# A minibinder for a YceI-like domain protein

The target was a lipid/polyisoprenoid-binding YceI-like domain-containing protein from Bacteroidota.

Target sequence: MKQTISILSLAVLLAACGGTSSDSAKTEEKKEAAVAAGNAYVIDTVTTTVDWRATHKGGLAPRFGIISINDGTLTVDNGVVTAGNFVINLAALKVDTASVTEPGKKAADLENHLKSPDFFDVAKYPTAKFVITKVAPYDSTQQKSLLPGATNLISGNLTLKDSTLNITFPAQIIIAGNDVTAHAKFTIDRSAWGVHYKTEGSPENWAISKDVELGFTLKANKK

Starting binder sequence: SRQEQIDRLLKINYGLDGIEDEFDAYLHAKRDRGEKPSAEDKRFLRELYAVMRVVVERIFALRR

Structure prediction before any mutation:
């Protein structure tokens, strides 16, 4: 019998047990969207994942899960990503049951709370949006990144609730024939977008961090 | 044993989680009525989280 499942199983385990060290995304005012150039690629919403992770109770009980992407496109010209537009489905936000193991606590209750007005207020704001404003080569001599294999710095307008801010983070982008894959891991401050629940004091920030680690593994195919 | 001490501190922490849950429900009911937390409500939260923090820090110290 062959060892045909070990690599994938290991990757899943490492993601579930991963650390919290990642680059803080530079956060600035909204900027002008990048102009699309070249060929269009469409996000594979089945294989593309957005992971989230937050420190909770000083690290004793970290919370984590997945956010789905409704749709997205990006454009590539001469081997360079030129633009992209992504719609993220907050209504389908999931909490990993492995992150909620305390007696009497349930992942579904946390999911409902995250979708409530305390957090994302999904009844009013069912989606988030990310619009690329700039894609630059990554230069490790200018800025050291914690992301292994970073190839680019991506800047884009992230809209959460009624706020839009520009974030910049390192990413690994691989363009191979008809396929684009991209990977990133970075941290944002949720309070910058008005997600203020338990961010108003030192003890509350200890209970639920304002910093949220985001990761994505994106796959897109040429139209 | 050290593991027995950790287990007891975890049980204490779970009890504190229950207190937090009931107080959060109390605050949410106030918010649903259009009310804000009082100064006394805010003090209760600060003190609760201070105790929880000490318990969690002791758990981490024993795990090292």
């Amino acid at each position: 019998m062959k060892q045909t499942i070990s690599i994938l199983s290991l990757a899943v385990l490492l993601a579930a047990c991963g650390g919290t060290s990642s680059d803080s995304a530079k956060t600035e005012e909204k900027k002008e969207a990048a102009v699309a150039a070249g060929n269009a690629y469409v996000i594979d919403t089945v294989t593309t994942t957005v992971d989230w992770r937050a420190t909770h109770k000083g690290g004793l009980a970290p919370r984590f899960g997945i956010i789905s992407i409704n749709d997205g496109t990006l454009t590539v010209d001469n081997g360079v990503v030129t633009a992209g537009n992504f719609v993220i489905n907050l209504a389908a936000l999931k909490v990993d049951t492995a992150s909620v193991t305390e007696p009497g606590k349930k992942a579904a209750d946390l999911e409902n709370h995250l979708k409530s007005p305390d957090f994302f207020d999904v009844a009013k704001y069912p989606t988030a949006k990310f619009v690329i404003t700039k894609v630059a080569p990554y230069d490790s001599t200018q800025q050291k990144s914690l992301l292994p294999g970073a190839t680019n710095l991506i800047s884009g307008n992230l809209t959460l609730k009624d706020s839009t801010l520009n974030i910049t983070f390192p990413a690994q982008i691989i363009i191979a024939g008809n396929d684009v894959t991209a990977h990133a891991k970075f941290t944002i401050d949720r309070s910058a977008w008005g997600v203020h629940y338990k961010t108003e004091g030192s003890p509350e920030n200890w209970a639920i961090s304002k910093d949220v680690e985001l990761g994505f593994t994106l796959k897109a195919n040429k139209k | 044993s050290r593991q027995e001490q950790i287990d007891r501190l975890l049980k204490i922490n779970y009890g504190l989680d229950g207190i937090e849950d009931e107080f959060d429900a109390y605050l949410h009911a106030k918010r649903d009525r259009g009310e804000k937390p009082s100064a006394e409500d805010k003090r209760f939260l600060r003190e609760l989280y201070a105790v929880m923090r000490v318990v969690v820090e002791r758990i981490f110290a024993l795990r090292r």

All structures and changes in binding described here came from computation, and none was measured experimentally.

## The two helices and the target loops

The first variant, Y14→F + F60→Y, ranked worse than the starting binder, which remained the baseline. In binder helix 1, Y14 had rested against target E102 and P103, whereas phenylalanine reached only P103. In helix 2, the new tyrosine hydrogen-bonded to the backbone of target G59 and L60, where F60 had lain, and binder I59 lost contact with L60. The polar bonds apparently did not repay the lost packing.

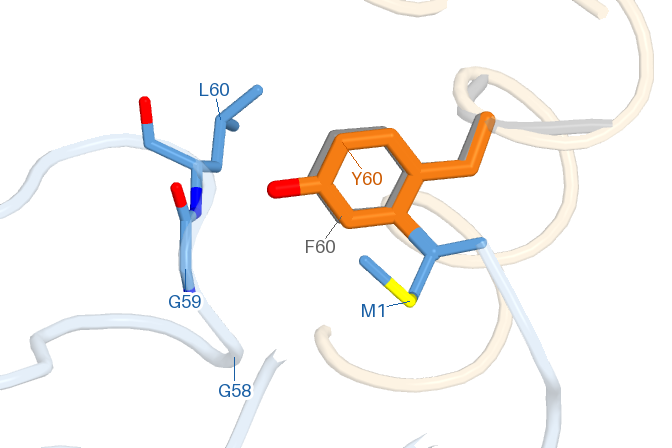
F60→Y near target G58, G59 and L60, with the old binder laid onto the new pose, the old side chain gray, the new one orange and target residues blue. Dashes in these pictures mark polar contacts in a single prediction; only those that persist from model to model count as bonds in the text.

D24→Q + Y49→G produced a large predicted loss. Binder D24, in helix 1, had formed a salt bridge with target K198, while Y49, in helix 2, had hydrogen-bonded to that lysine and leaned on target P203 and A207. The variant could not be placed reliably, perhaps because it removed both a charge and a whole aromatic side chain from one patch.

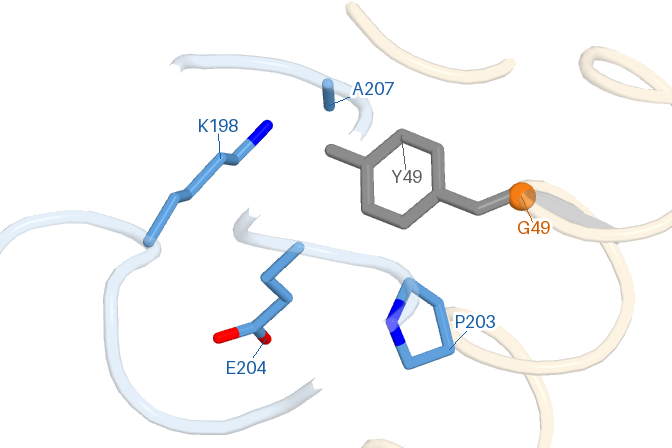
Y49→G near target K198, P203 and A207, with the variant laid onto the earlier design's pose.

Y49→L + M52→W also ranked far worse, leaving the binding geometry uncertain. One turn beyond Y49, binder M52 had lain against target K57 and W206. Leucine lacks tyrosine's ring and hydroxyl, and tryptophan is bulkier and stiffer than methionine, so either mutation could have spoiled the fit.

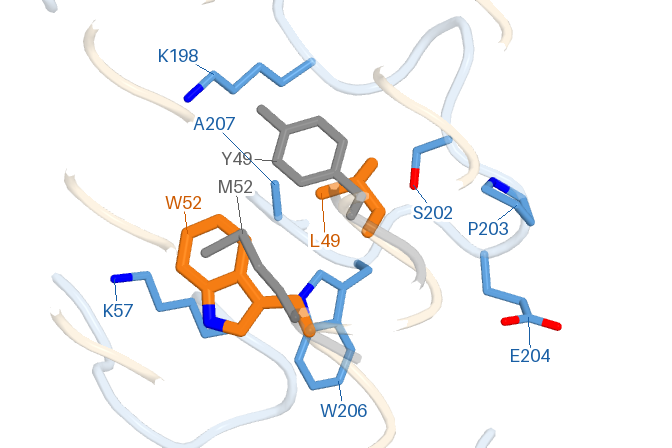
Y49→L + M52→W beside target K57, K198, P203, W206 and A207.

On its own, D17→K was predicted to be damaging. This helix 1 aspartate had paired with target K57, despite the nearby negative charge of target E102. Lysine touched target K105 but brought a positive charge close to target K57 and R63. Exchanging attraction for repulsion probably explained the loss.

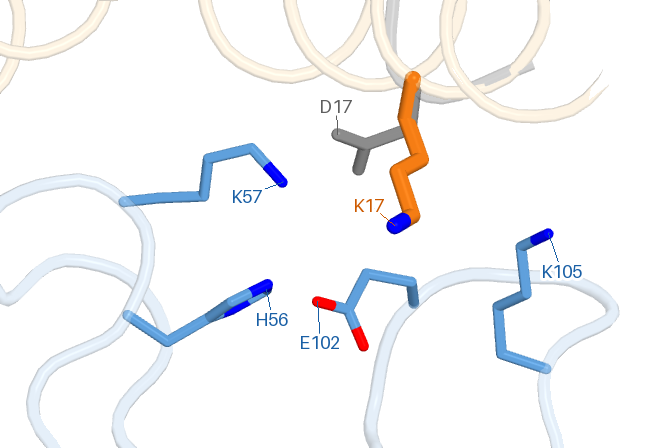
D17→K among target H56, K57, E102 and K105.

A predicted loss followed R31→Q + F60→Y. Binder R31, in helix 1, had formed a salt bridge with target D118, which glutamine only grazed. Y60 hydrogen-bonded to the backbone of target G58, G59 and L60. Both variants carrying this tyrosine thus fell behind despite added hydrogen bonds, although neither tested it alone.

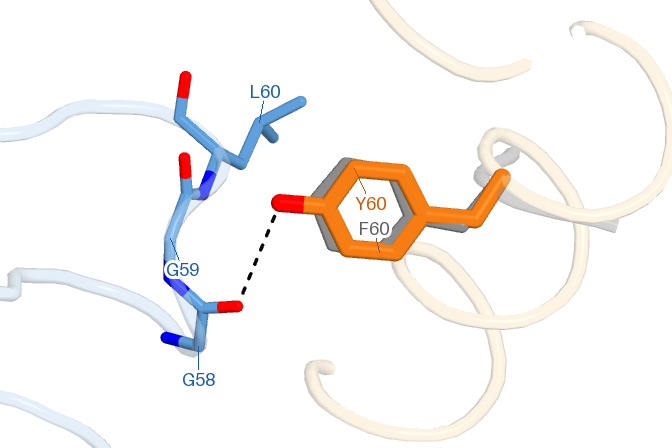
F60→Y alongside target G58, G59 and L60.

## Helix 2 and its neighbours across the bundle

E57→N gave a predicted gain and was carried forward as the new baseline. Neither glutamate nor asparagine at this helix 2 position made lasting contact with the target, so the contacts did not explain the improvement.

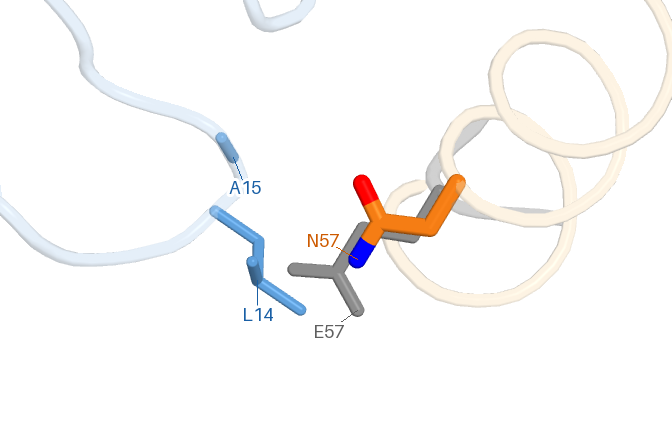
E57→N, shown with target L14 and A15.

Against that baseline, D24→L + Y49→V ranked far worse. No dependable pose emerged. Both replacements were hydrophobic, so neither could reproduce the polar bonds that binder D24 and Y49 had made to target K198. Valine was probably also too short to cover target P203 and A207 as the tyrosine ring had.

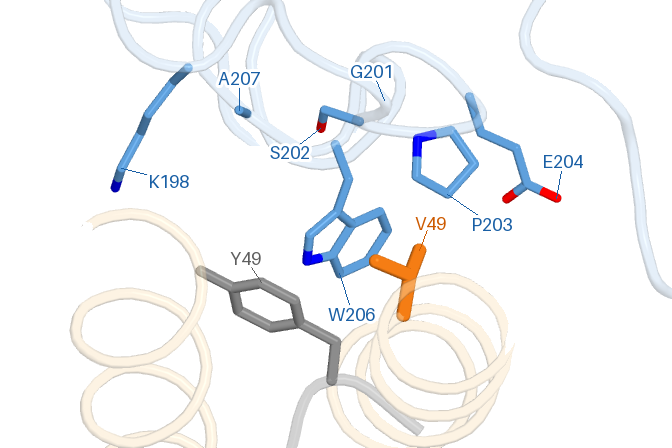
Y49→V near target K198, P203, W206 and A207.

The single mutation V56→Q was predicted to be severely damaging. Binder V56, in helix 2, had nestled against target L60 and W206, and with glutamine the complex could no longer be modelled with confidence. A longer side chain ending in a polar amide presumably suited these nonpolar neighbours poorly, since burying an amide without hydrogen-bond partners is costly.

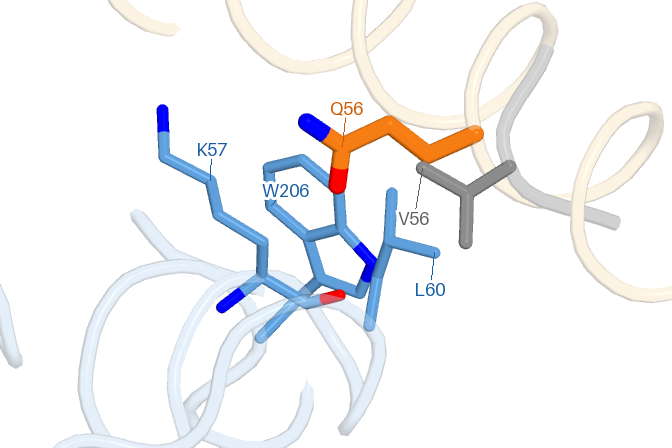
V56→Q near target K57, L60 and W206.

H28→K + V56→I ranked worse than the baseline. Binder H28, in helix 1, had hydrogen-bonded to target D118 and touched Y197, but lysine held neither contact, even though its charge complemented the aspartate. I56 retained valine's partners, target L60 and W206, while binder Y49 lost target P203. Either the missing histidine or the extra bulk at position 56 could have been responsible.

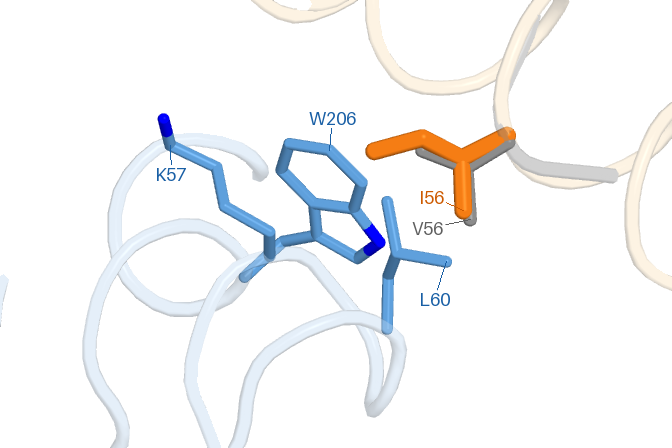
V56→I beside target K57, L60 and W206.

For D21→E + Y49→H, the predicted loss was large. Glutamate at position 21 in helix 1 preserved the salt bridge to target K105. H49, however, met target W206 in place of K198, P203 and A207, and binder H28 lost target Y197. These shifts pointed to the smaller, more polar ring at position 49 as the likelier cause.

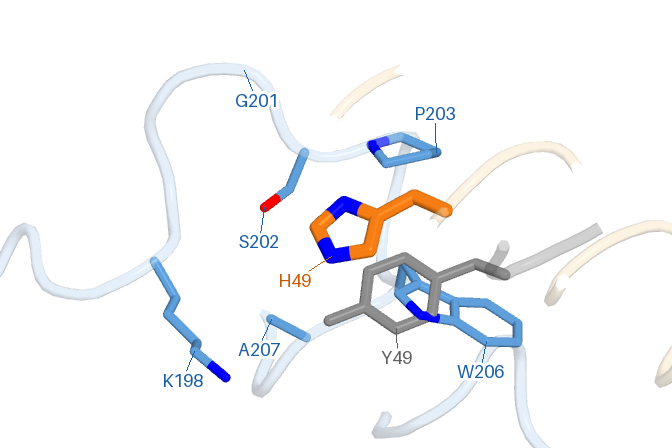
Y49→H among target K198, P203, W206 and A207.

## The surface around target K57 and W206

D17→K + M52→D ranked far worse and yielded no trustworthy arrangement of the chains. The lysine again removed an acidic partner of target K57, a mutation already unfavorable alone. Aspartate at binder position 52 offered an opposite charge to K57, but may have been too short to reach it or to cover target W206 as methionine had.

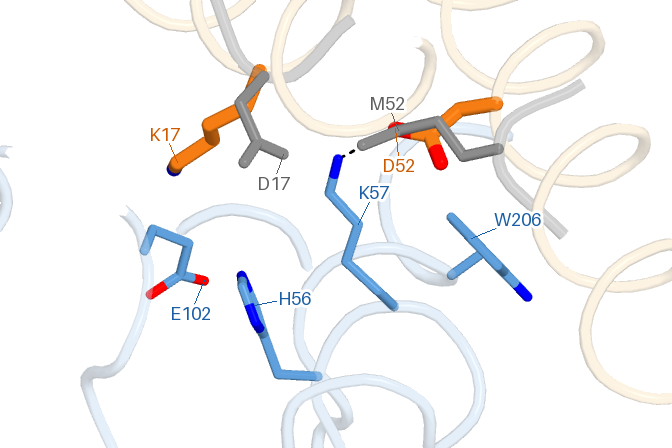
D17→K + M52→D near target H56, K57, E102 and W206.

N13→F + R53→V was predicted to be advantageous, and both mutations entered the baseline. In helix 1, N13 had only brushed target L60, whereas phenylalanine lay against both K57 and L60. In helix 2, valine kept arginine's contact with target W206 and added P203. Binder L10 also gained contact with target L60, D17 with K105 and R46 with S202, although Y49 lost P203. Broader nonpolar packing plausibly helped, but the two contributions could not be separated.

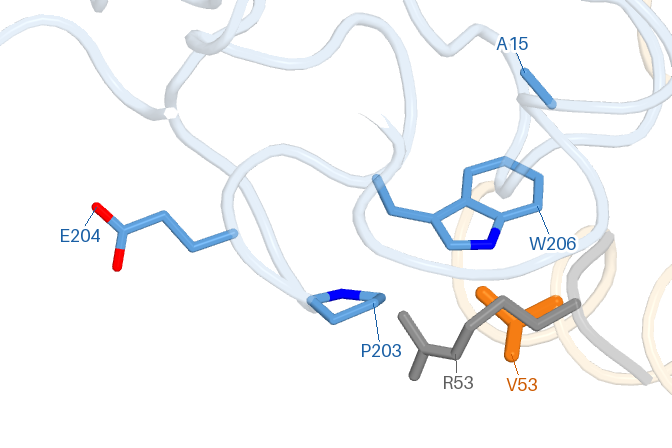
R53→V beside target P203, E204 and W206.

A large predicted loss came with R46→K + V56→M. Lysine at position 46 in helix 2 touched target S202, as arginine had. M56 kept target L60 and W206 and extended to G58, while binder F13 and Y49 both gained W206, and D17 no longer lay near target E102. These seemingly helpful changes did not account for the result, though every variant with a larger residue at position 56 had now fared poorly.

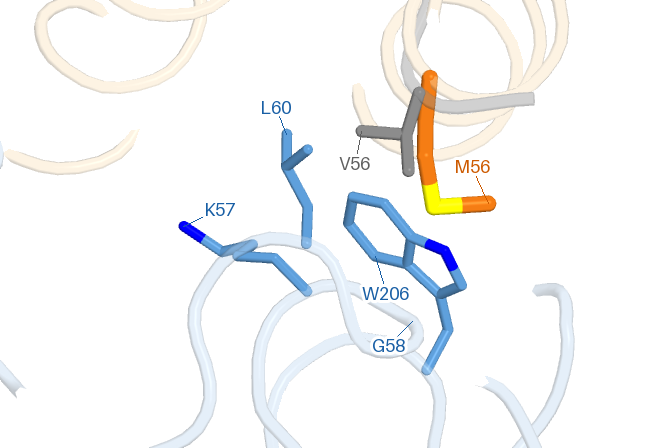
V56→M among target K57, G58, L60 and W206.

A50→F + M52→K likewise ranked far worse. Position 50 in helix 2 made no stable target contact with either residue. K52 still touched target W206 but no longer K57, possibly because the lysines repelled each other. Binder F13 gained W206, but D17 lost its salt bridge to target K105 along with its proximity to E102, and binder I59 lost target L60.

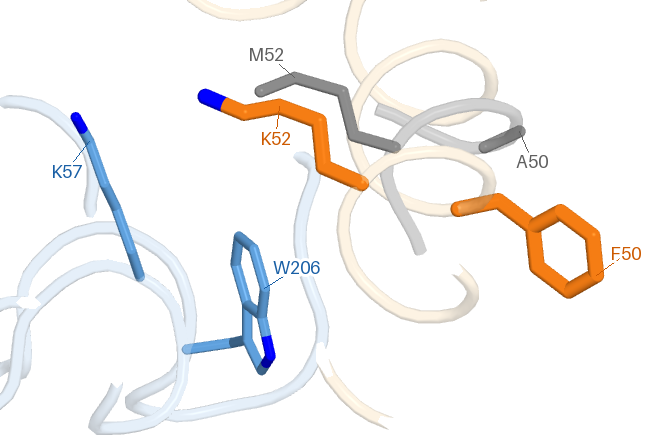
A50→F + M52→K, shown with target K57 and W206.

R31→E + M52→E ranked better, and this pair was carried into the baseline. Binder E52 formed a salt bridge with target K57 while still lying against W206, as its longer chain might allow more readily than aspartate. E31 replaced the salt bridge to target D118 with a like-charge approach, so E52 seemed the likelier source of the gain, though it was not tested alone. Binder R46 shifted from target S202 to G201, and Y49 gained both residues while losing its hydrogen bond to K198.

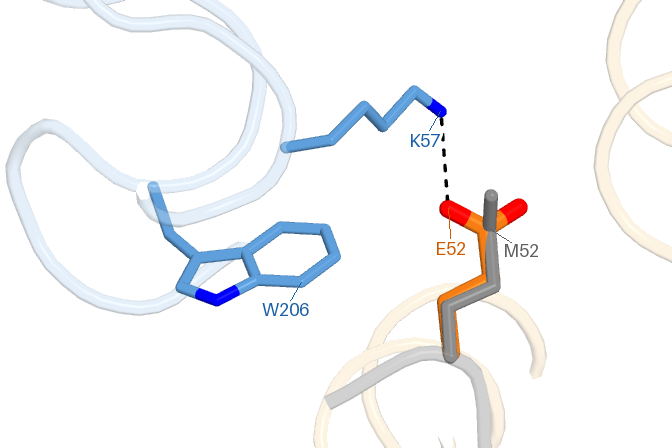
M52→E beside target K57 and W206.

## Positions flanking the central patch

D21→E alone was predicted to be tolerated, ranking about level with the baseline, and was not retained. The longer acid did not maintain the salt bridge to target K105, while binder Y49 recovered its hydrogen bond to target K198. These changes may have offset each other, or both bonds may have mattered little in this background.

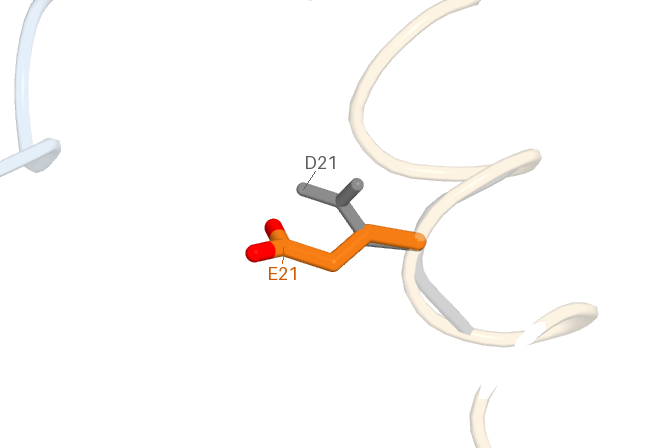
D21→E, with the old binder laid onto the new pose and no target residue close enough to be drawn.

F13→W + E31→G brought a predicted loss. Tryptophan kept target K57 and L60 and also reached E102, while glycine removed the like-charge approach to target D118. However, binder R46 returned from target G201 to S202, and Y49 lost both. The larger ring may have shifted the binder, or glycine may have weakened helix 1, outweighing any electrostatic relief.

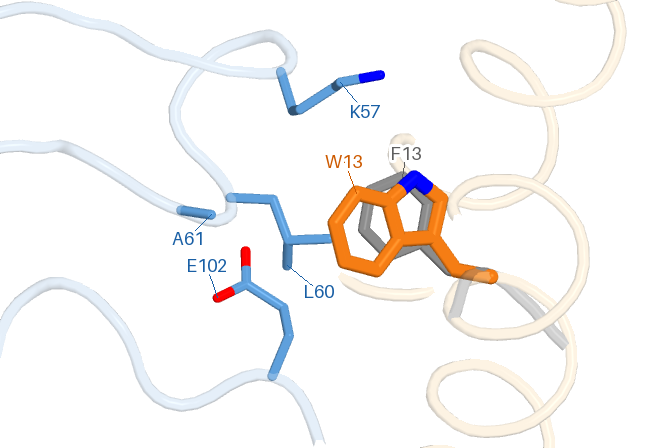
F13→W near target K57, L60, A61 and E102, with the old binder laid onto the new pose.

V53→M + F60→V was predicted to be strongly damaging. Binder M53 kept the contacts with target P203 and W206, but V60 no longer reached target G59 and L60. Loss of the aromatic ring, whose flat face suits exposed glycine backbone, was the more evident explanation, although methionine may have contributed.

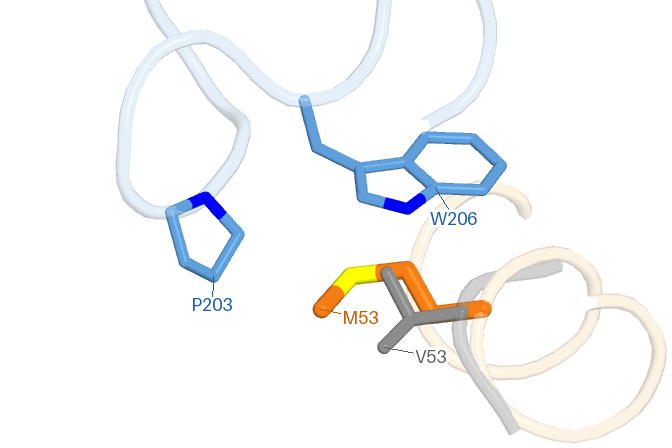
V53→M against target P203 and W206.

## The complete interface

The best design overall carried N13→F + R31→E + M52→E + R53→V + E57→N. It ranked far better than the starting binder, and its interface was predicted with confidence.

Final binder sequence: SRQEQIDRLLKIFYGLDGIEDEFDAYLHAKEDRGEKPSAEDKRFLRELYAVEVVVVNRIFALRR

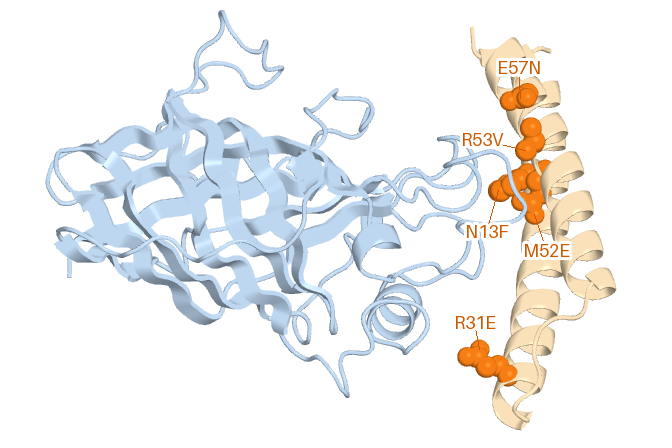
The whole final complex, with the target pale blue, the binder pale orange and side chains that differ from the start shown as orange spheres.

The predictions favored a binder that covered target L60, P203 and W206 with nonpolar side chains of suitable size. Binder L10, F13, V56 and F60 surrounded L60, while V53 and V56 met W206, and V53 and Y14 touched target P203 and P103, respectively. Compact valine was preferred at position 56, where glutamine alone was severely damaging in the models. Phenylalanine was favored at 13 and 60, and tyrosine at 49, against target G201, S202 and A207. Every replacement of Y49 accompanied a large predicted loss, always with a second mutation. Its ring probably mattered more than its hydrogen bond, which the final design lacked.

Around this packing, the predictions favored acids facing the target's lysines: binder D17, E20 and E52 for K57, D17 and D21 for K105, and E20 and D24 for K198. Glutamate suited position 52 by combining charge with enough length to lie against W206. Binder H28 held target D118 and Y197, whereas a salt bridge from position 31 was dispensable. Asparagine was favored at binder position 57 for reasons the contacts did not reveal. The computed rankings argued for avoiding positive charge near target K57, polar or larger residues at binder position 56, and smaller replacements for the aromatic rings at 49 and 60.